Student: What is the target, and where does the binder sit?

Tutor: It is a metal-dependent hydrolase from Armatimonadota. The binder, a nanobody, is modelled against a patch of helices and loops bearing both nonpolar and charged side chains. Every structure and outcome here is computed, and none has been checked by experiment.

Student: The target sequence is: MMVSVHAAVGAGVGARAKRPGAALAAGVISHLLCDLAPHRDYALPIEAPLALAVFLYLVGRYGPRSPQFWGAVGAVLPDAENALVIAGAFPQEKTIFPTHNEAAPWFLGHGRKVRSPLPQIILAALALWLAEKGRAM

The starting nanobody is: QVQLQESGGGLVQAGGSLRLSCAASAANFKIYNMGWYRQAPGKERAAAAAALPSGRTYAADSVKGRFTISRDNAKNTVYLQMNSLKPEDTAVYYCAAGLFYHHYFDYWGQGTQVTVSS

Predicted structure:
């Protein structure tokens, strides 16, 4: 799923956590589930600015110590191994996240491509609404 | 921004062999999943084989043991070695590429015709 959508979903699912570690763990779990859902991805020149915008919003709205921010960090953290592969600093065959390496015996699958980004945009909007509701609670 | 060009298609007798090549224009070829798809007349396009950046390969059950995909990252090229060809292998063969972390193919070649005569 798009990195920006992972961040938004992580913020939403992390918002109710009482501790930063719980928010981060919820984010990591959300990454797994989002990767299994049907979705569309884009190349880095599109995804990187969108992800940055979401993180700037979360820091500005909730602060860097918020469960929303830590949830978002957890949700994008699994993509760090893919980023290292892209940079040439890590071999693809050593990636370990269950939705990232088809060669691994623990591979669970990955969601199929859909043509429209609209389902992801709607999911991100709902997740950010949930992130705000968690603040009010 | 990946362009793919297939070559090596043609007419071959049943039981024969053919080697397809696909040249890719990609800045970082080694991070792409590469694949071969085929479309027989009146049928939907179907996966034949795939090669991941890890070196792992896949082949469809209908071609397993007969077709071998390989890649040369130094030459930005992927190959399909087709052995023991059957008339049902007659199709247009397409090269495909997608970033490995997308887990689907974004870029497609124009296709090369393979015809297997009985």
């Amino acid at each position: 799923m798009m990195v920006s959508v992972h961040a938004a979903v992580g913020a939403g699912v992390g918002a109710r956590a009482k501790r930063p570690g719980a928010a981060l763990a919820a984010g990591v779990i959300s990454h797994l589930l989002c990767d299994l859902a049907p979705h569309r991805d884009y190349a880095l020149p599109i995804e990187a600015p969108l992800a940055l915008a979401v993180f700037l919003y979360l820091v500005g709205r909730y602060g860097p110590r918020s469960p929303q921010f830590w949830g978002a960090v957890g949700a994008v953290l699994p993509d760090a191994e893919n980023a290292l592969v892209i940079a040439g600093a890590f071999p693809q065959e050593k990636t370990i996240f269950p939705t990232h390496n088809e060669a691994a015996p623990w591979f669970l699958g990955h969601g199929r491509k859909v043509r429209s980004p609209l389902p992801q945009i709607i999911l991100a909007a709902l997740a950010l609404w949930l992130a705000e509701k968690g603040r009010a609670m | 921004q990946v362009q793919l060009q297939e070559s090596g298609g043609g007419l071959v007798q049943a039981g024969g062999s053919l080697r397809l090549s696909c040249a890719a224009s990609a800045a970082n070829f080694k991070i792409y999943n590469m694949g071969w798809y085929r479309q027989a007349p009146g049928k939907e396009r179907a996966a034949a084989a795939a090669a991941l950046p890890s070196g792992r390969t896949y082949a469809a059950d209908s071609v397993k043991g007969r077709f071998t995909i390989s890649r040369d990252n130094a030459k930005n090229t992927v190959y399909l070695q087709m052995n023991s060809l059957k008339p049902e292998d007659t199709a247009v063969y397409y090269c495909a590429a997608g970033l490995f972390y997308h887990h689907y193919f974004d870029y497609w070649g124009q296709g090369t015709q393979v015809t297997v005569s009985s």

Numbering runs sequentially along each chain, without an antibody scheme. The first step changes the binder's Pro53 to Gly in CDR2 and Gly98 to Arg in CDR3. Pro53 grazes target Gln92, while Gly98 has no consistent partner. What happens?

Tutor: Predicted binding is about the same, so the start remains the working design. Gly53 still grazes Gln92, and Arg98 forms a salt bridge with target Glu102. Other contacts come and go, with binder His102 losing its hydrogen bond to the backbone of target Tyr42, so gains and losses may cancel.

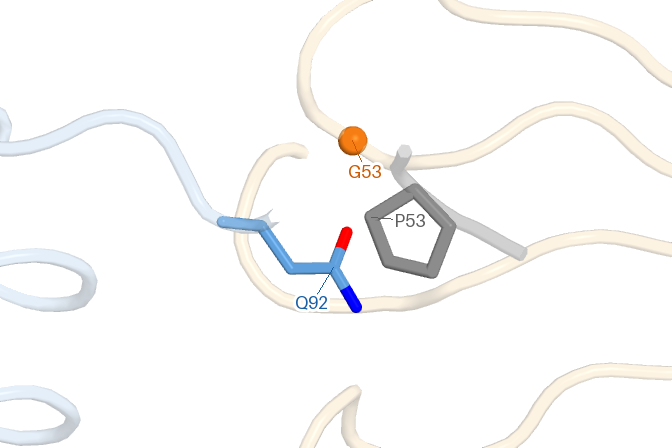
Pro53 to Gly beside target Gln92, with the old side chain gray, the new one orange and target residues blue. The close-ups each come from a single predicted structure, whose polar contacts are dashed; some don't hold up in repeat predictions, and the text doesn't count them.

Student: What about Ser54 to Val with His102 to Tyr? Ser54, in CDR2, rests against target Glu93. His102, in CDR3, contacts target Asp41 and Tyr42 and makes that backbone bond.

Tutor: Predicted binding is weaker, and neither is kept. The variant cannot be placed reliably, so its contacts are unknown. Tyrosine may be too long to reproduce histidine's hydrogen bond, though valine could also contribute.

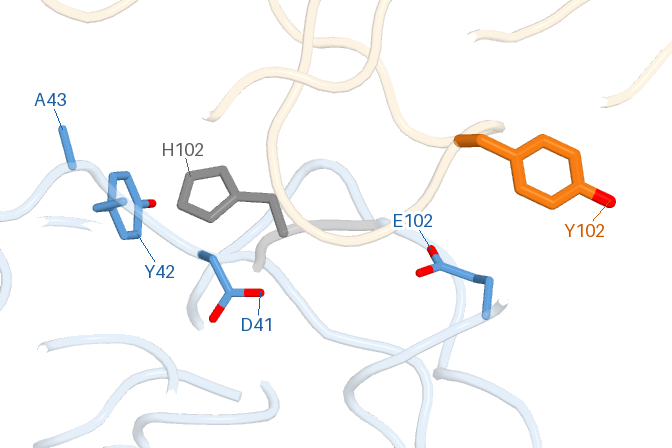
His102 to Tyr, laid onto the earlier design's pose, near target Asp41, Tyr42 and Ala43.

Student: Next come Ile31 to Lys in CDR1 and Tyr104 to Ser in CDR3. Ile31 touches target Ile86, while Tyr104 lies against target Lys113 and hydrogen-bonds to the backbone of Asp41.

Tutor: That is a large predicted loss, so both are dropped. No dependable arrangement emerges. Plausibly, lysine's charge suits the nonpolar Ile86 poorly, and serine is too short to reach tyrosine's partners.

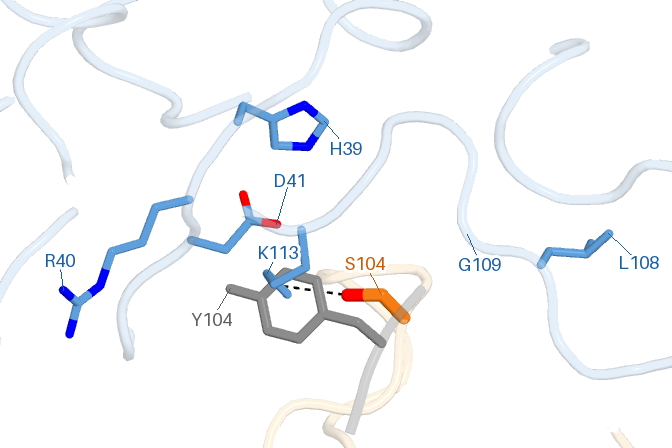
Tyr104 to Ser, with target His39, Arg40, Asp41 and Lys113.

Student: And Arg56 to Met with Asp106 to Lys? Arg56, in CDR2, leans on target Ala103, and Asp106, in CDR3, forms a salt bridge with target Lys113.

Tutor: The pair is expected to hurt badly and is set aside. The geometry is uncertain, but the charge reversal would turn an attraction to Lys113 into repulsion. Methionine's share cannot be separated out.

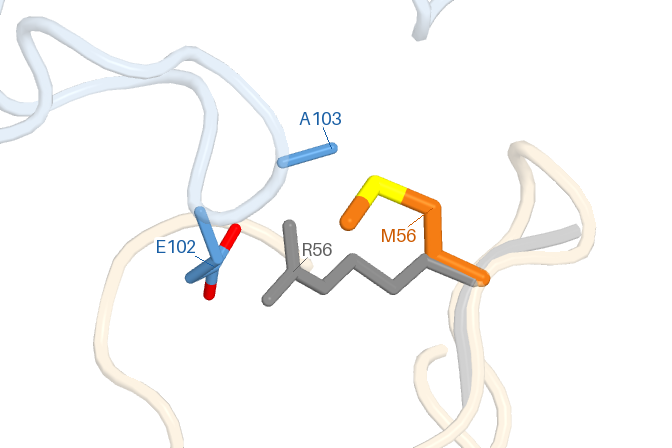
Arg56 to Met, overlaid on the earlier design's pose, near target Glu102 and Ala103.

Student: How about Ser54 to Gly and Phe100 to Tyr? Ser54 meets target Glu93, and Phe100, in CDR3, nestles among the target's helical residues Asn82, Val85, Ile86 and Gln92.

Tutor: Predicted binding is essentially unchanged, so the working design stays. Tyr100 adds a hydrogen bond to Asn82 and keeps the other packing except with Ile86, perhaps an even trade. Gly54 only brushes target Gln92 and Glu93.

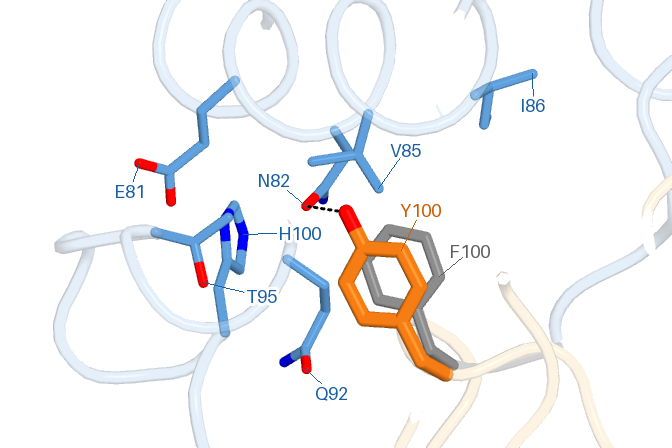
Phe100 to Tyr among target Asn82, Val85, Ile86 and Gln92.

Student: Then Lys30 to Arg with Phe100 to Lys? Lys30, in CDR1, has no lasting target contact, and Phe100 sits on that helical patch.

Tutor: Together they are predicted to destabilize the complex greatly, and both are discarded. No trustworthy placement results. A likely cause is putting a flexible, charged chain where a ring covers nonpolar surface.

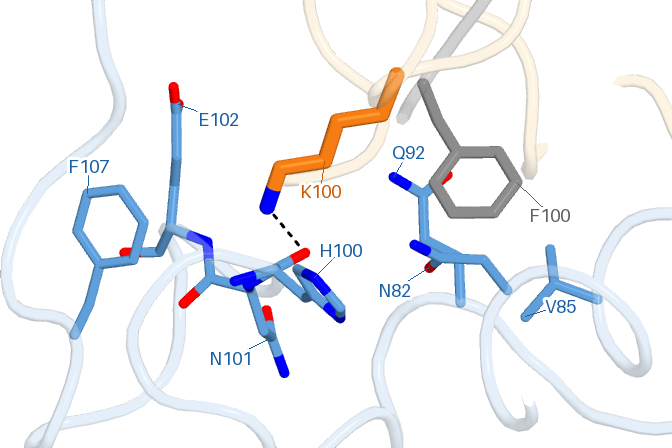
Phe100 to Lys, with target Asn82, Val85 and Gln92.

Student: What if Lys30 to Arg comes with Tyr101 to Glu? Lys30 has no regular partner, while Tyr101, in CDR3, lies against target Asn82 and Ile86.

Tutor: Predicted binding is far weaker, so nothing carries forward. The new contacts are unclear, but glutamate probably makes a poor replacement for an aromatic ring beside Ile86.

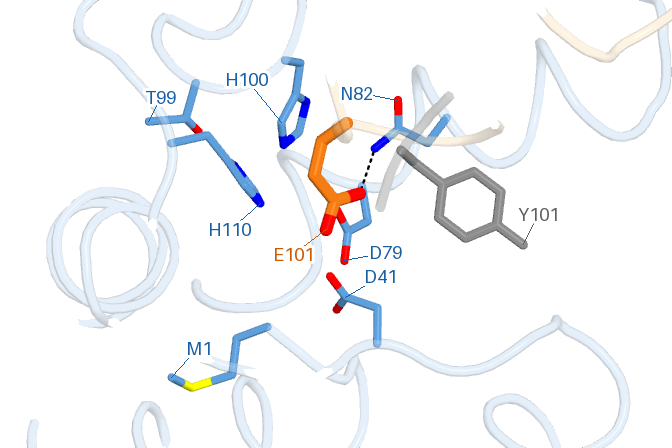
Tyr101 to Glu, with target Asp41, Asp79 and Asn82.

Student: And Tyr101 to Gly with Phe105 to Asn? Tyr101 has those same partners, and Phe105, also in CDR3, just skims target Lys113.

Tutor: This is computed to be highly unfavorable and is not adopted. The binder's position is unresolved. Glycine removes the ring and may loosen the loop, while Phe105 might support the loop's shape despite its scant target contact.

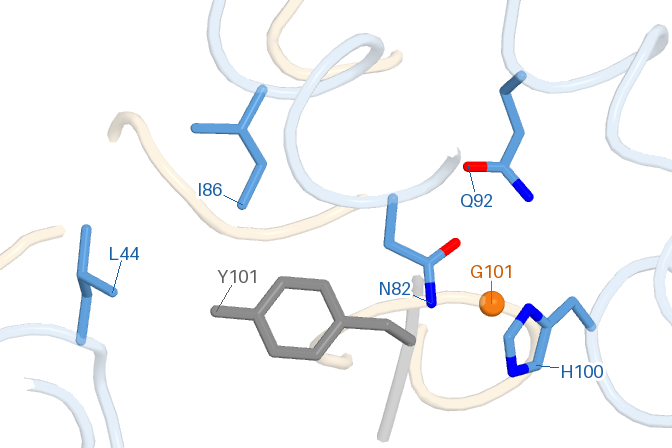
Tyr101 to Gly, with target Leu44, Asn82 and Ile86.

Student: What of Phe100 to Asp with Phe105 to Ser? One ring covers the target's helical patch, and the other lightly touches target Lys113.

Tutor: A large predicted loss leaves the working design as it is. There is no reliable structure to inspect, but burying aspartate near target Val85 and Ile86 would strip water from a charge, which is costly. Removing Phe105 may add to that.

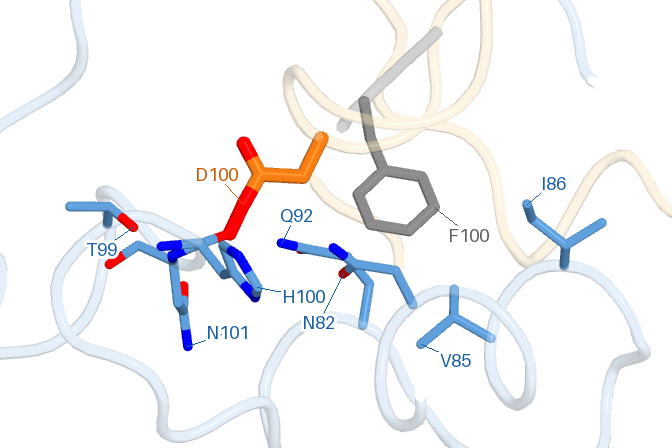
Phe100 to Asp, with target Asn82, Val85, Ile86 and Gln92.

Student: Now Lys30 to Arg is paired with Arg56 to Ile. Lys30 lacks a steady partner, and Arg56 rests on target Ala103. How does that fare?

Tutor: Predicted binding is stronger, and both substitutions enter the working design. Arg30 hydrogen-bonds to the backbone of target Val85 and Ile86, while Ile56 only grazes Ala103. Arginine's branched tip can donate to neighboring carbonyls, which may explain the gain, though neither substitution is isolated. It also suggests that the earlier losses involving Arg30 stem from its companions.

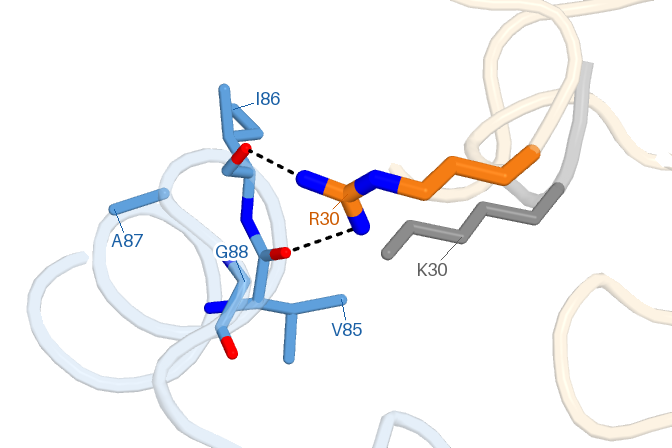
Lys30 to Arg beside target Val85, Ile86, Ala87 and Gly88.

Student: From there, what about Arg30 to Lys with Gly98 to Leu? Arg30 makes those backbone bonds, and Gly98 has no consistent contact.

Tutor: The pair is expected to hurt severely, so Arg30 and Gly98 stay. The variant has no convincing placement. Lysine may forfeit the bonds, and leucine may disturb CDR3, although size alone is a doubtful explanation, since arginine is tolerated at position 98 in the first step.

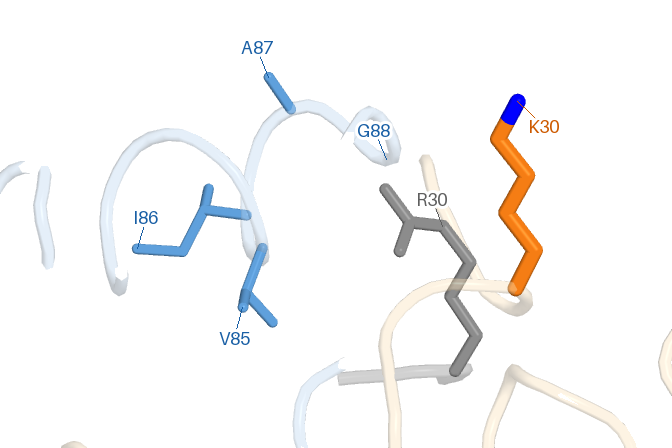
Arg30 to Lys, with target Val85 and Ile86.

Student: And Tyr58 to Phe with Phe100 to Leu? Tyr58, in CDR2, brushes target Glu102 and Ala103. Phe100 here contacts target Asn82, Val85 and Gln92.

Tutor: Predicted binding is much weaker, and neither is retained. The contacts cannot be read with confidence. Leucine is nonpolar too, so the patch may need a flat ring as well as hydrophobicity.

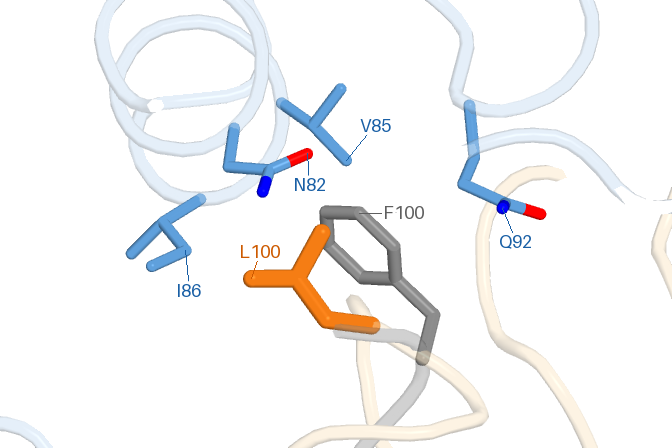
Phe100 to Leu, with target Asn82, Val85, Ile86 and Gln92.

Student: Suppose Tyr58 to Phe comes with Tyr104 to Trp. Tyr58 has the same light contacts, and Tyr104 touches target Lys113 and bonds to the backbone of Asp41.

Tutor: That gives a predicted gain, and both are carried forward. Trp104 gives up the hydrogen bond but spreads across target His39, Arg40, Asp41, Arg112 and Lys113. Phe58 settles against target Glu102 and Ala103, while binder Leu99 leaves target Ala43. The broader ring probably fits well between these target loops, though Phe58 may share the credit.

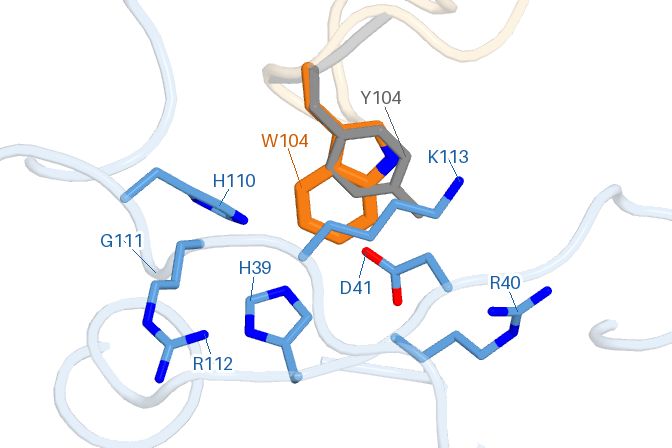
Tyr104 to Trp among target His39, Arg40, Asp41, Arg112 and Lys113.

Student: What about Phe100 to Tyr with Asp106 to Glu? Phe100 occupies the helical patch, and Asp106 pairs with target Lys113.

Tutor: This is computed to be unfavorable, so both are left behind. Tyr100 again bonds to target Asn82 and loses Ile86, and Glu106 keeps the salt bridge. Since Tyr100 appears in an earlier neutral step, the longer glutamate is a suspect, but the contacts do not explain the loss.

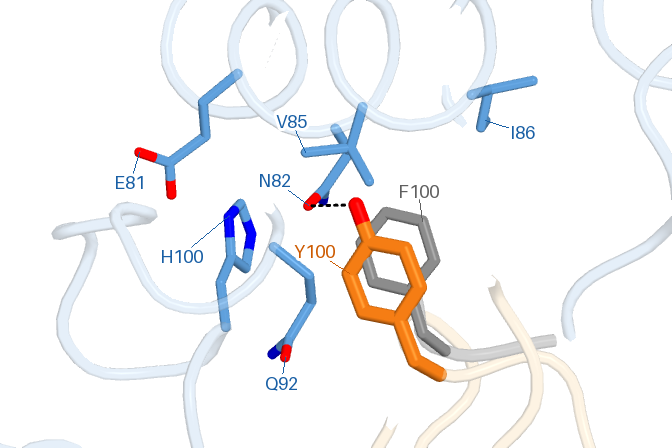
Phe100 to Tyr beside target Asn82, Val85, Ile86 and Gln92.

Student: Then Ile56 to Arg with Phe100 to Gln? Ile56 now rests against target Ala103, and Phe100 still covers the helical patch.

Tutor: They are predicted to destabilize the complex sharply and are dropped. No clear binding mode emerges. Glutamine is polar and lacks a ring, which fits the other losses at position 100, although restoring Arg56 could also cost something.

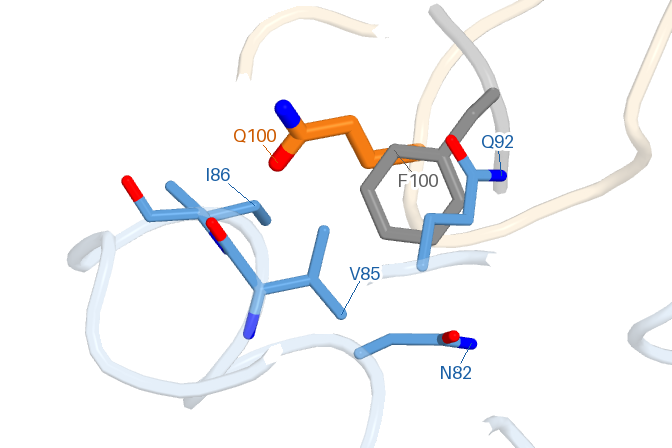
Phe100 to Gln, with target Asn82, Val85, Ile86 and Gln92.

Student: How do Asn28 to Thr and Pro53 to Ile fare? Asn28, in CDR1, skims target Ile86, and Pro53 now lies against target Gln92.

Tutor: They are expected to help, and both join the working design. Thr28 has no persistent contact, and Ile53 still meets Gln92. Binder Leu99 regains target Ala43, while Phe58 loses its packing against target Glu102 and Ala103. These contacts offer no clear explanation, though replacing proline may let CDR2 settle differently.

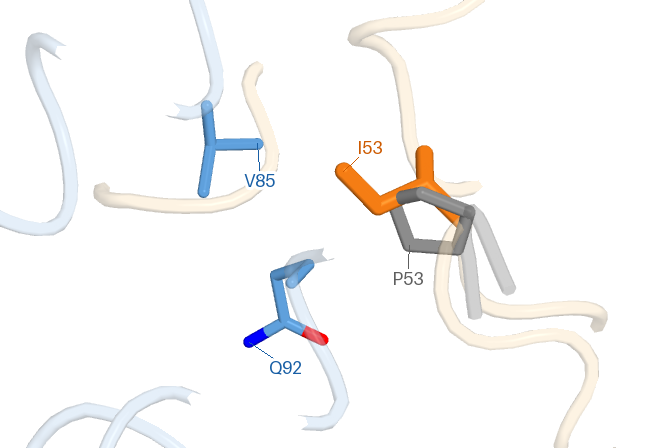
Pro53 to Ile near target Val85 and Gln92.

Student: And His103 to Arg with Trp104 to Ile? His103, in CDR3, hydrogen-bonds to target Glu102 and the Thr99 backbone, and touches target His100 and His110. Trp104 spans the two target loops.

Tutor: The predicted loss is large, so neither stays. Arg103 keeps those partners, forming a salt bridge with Glu102 and adding a bond to the His100 backbone. Ile104, however, reaches only target Lys113, and binder Tyr101 loses target Asn82. The lost packing probably outweighs the added polar contacts.

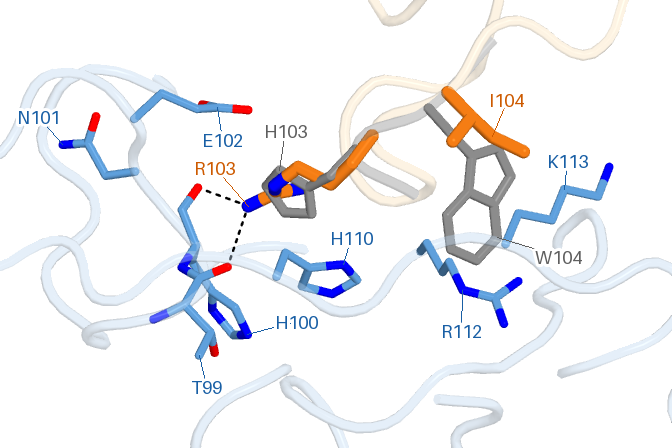
His103 to Arg and Trp104 to Ile, with target Thr99, His100, Glu102, His110 and Lys113.

Student: Which design is best overall?

Tutor: The one carrying Asn28 to Thr, Lys30 to Arg, Pro53 to Ile, Arg56 to Ile, Tyr58 to Phe and Tyr104 to Trp. Its predicted binding is far stronger than the start's, with moderate confidence in the modelled interface.

Its sequence is: QVQLQESGGGLVQAGGSLRLSCAASAATFRIYNMGWYRQAPGKERAAAAAALISGITFAADSVKGRFTISRDNAKNTVYLQMNSLKPEDTAVYYCAAGLFYHHWFDYWGQGTQVTVSS

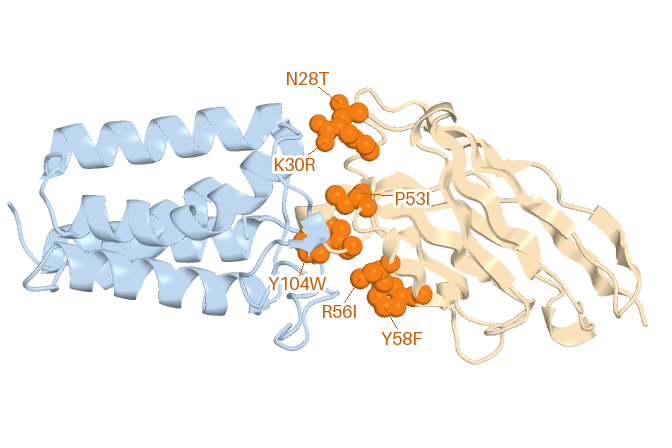
The whole final complex, with the target pale blue, the binder pale orange and side chains that differ from the start as orange spheres.

Student: So what does this target want from a binder?

Tutor: The predictions favor an aromatic CDR3 carrying the interface: Phe100 and Tyr101 against the target's helical patch around Asn82 and Ile86, and a broad Trp104 between the target loops bearing Asp41 and Lys113. Around these, they favor hydrogen bonds from binder His102 and His103, a short acidic Asp106 facing target Lys113, and Arg30 reaching the backbone of target Val85 and Ile86. Binder Ile53 and Ile56 supply nonpolar packing from CDR2.

Because the substitutions come in pairs, individual preferences remain inferences. Still, the predictions argue against removing the rings at binder positions 100, 101, 104 and perhaps 105, putting charged side chains on the nonpolar patch, or reversing the charge at position 106.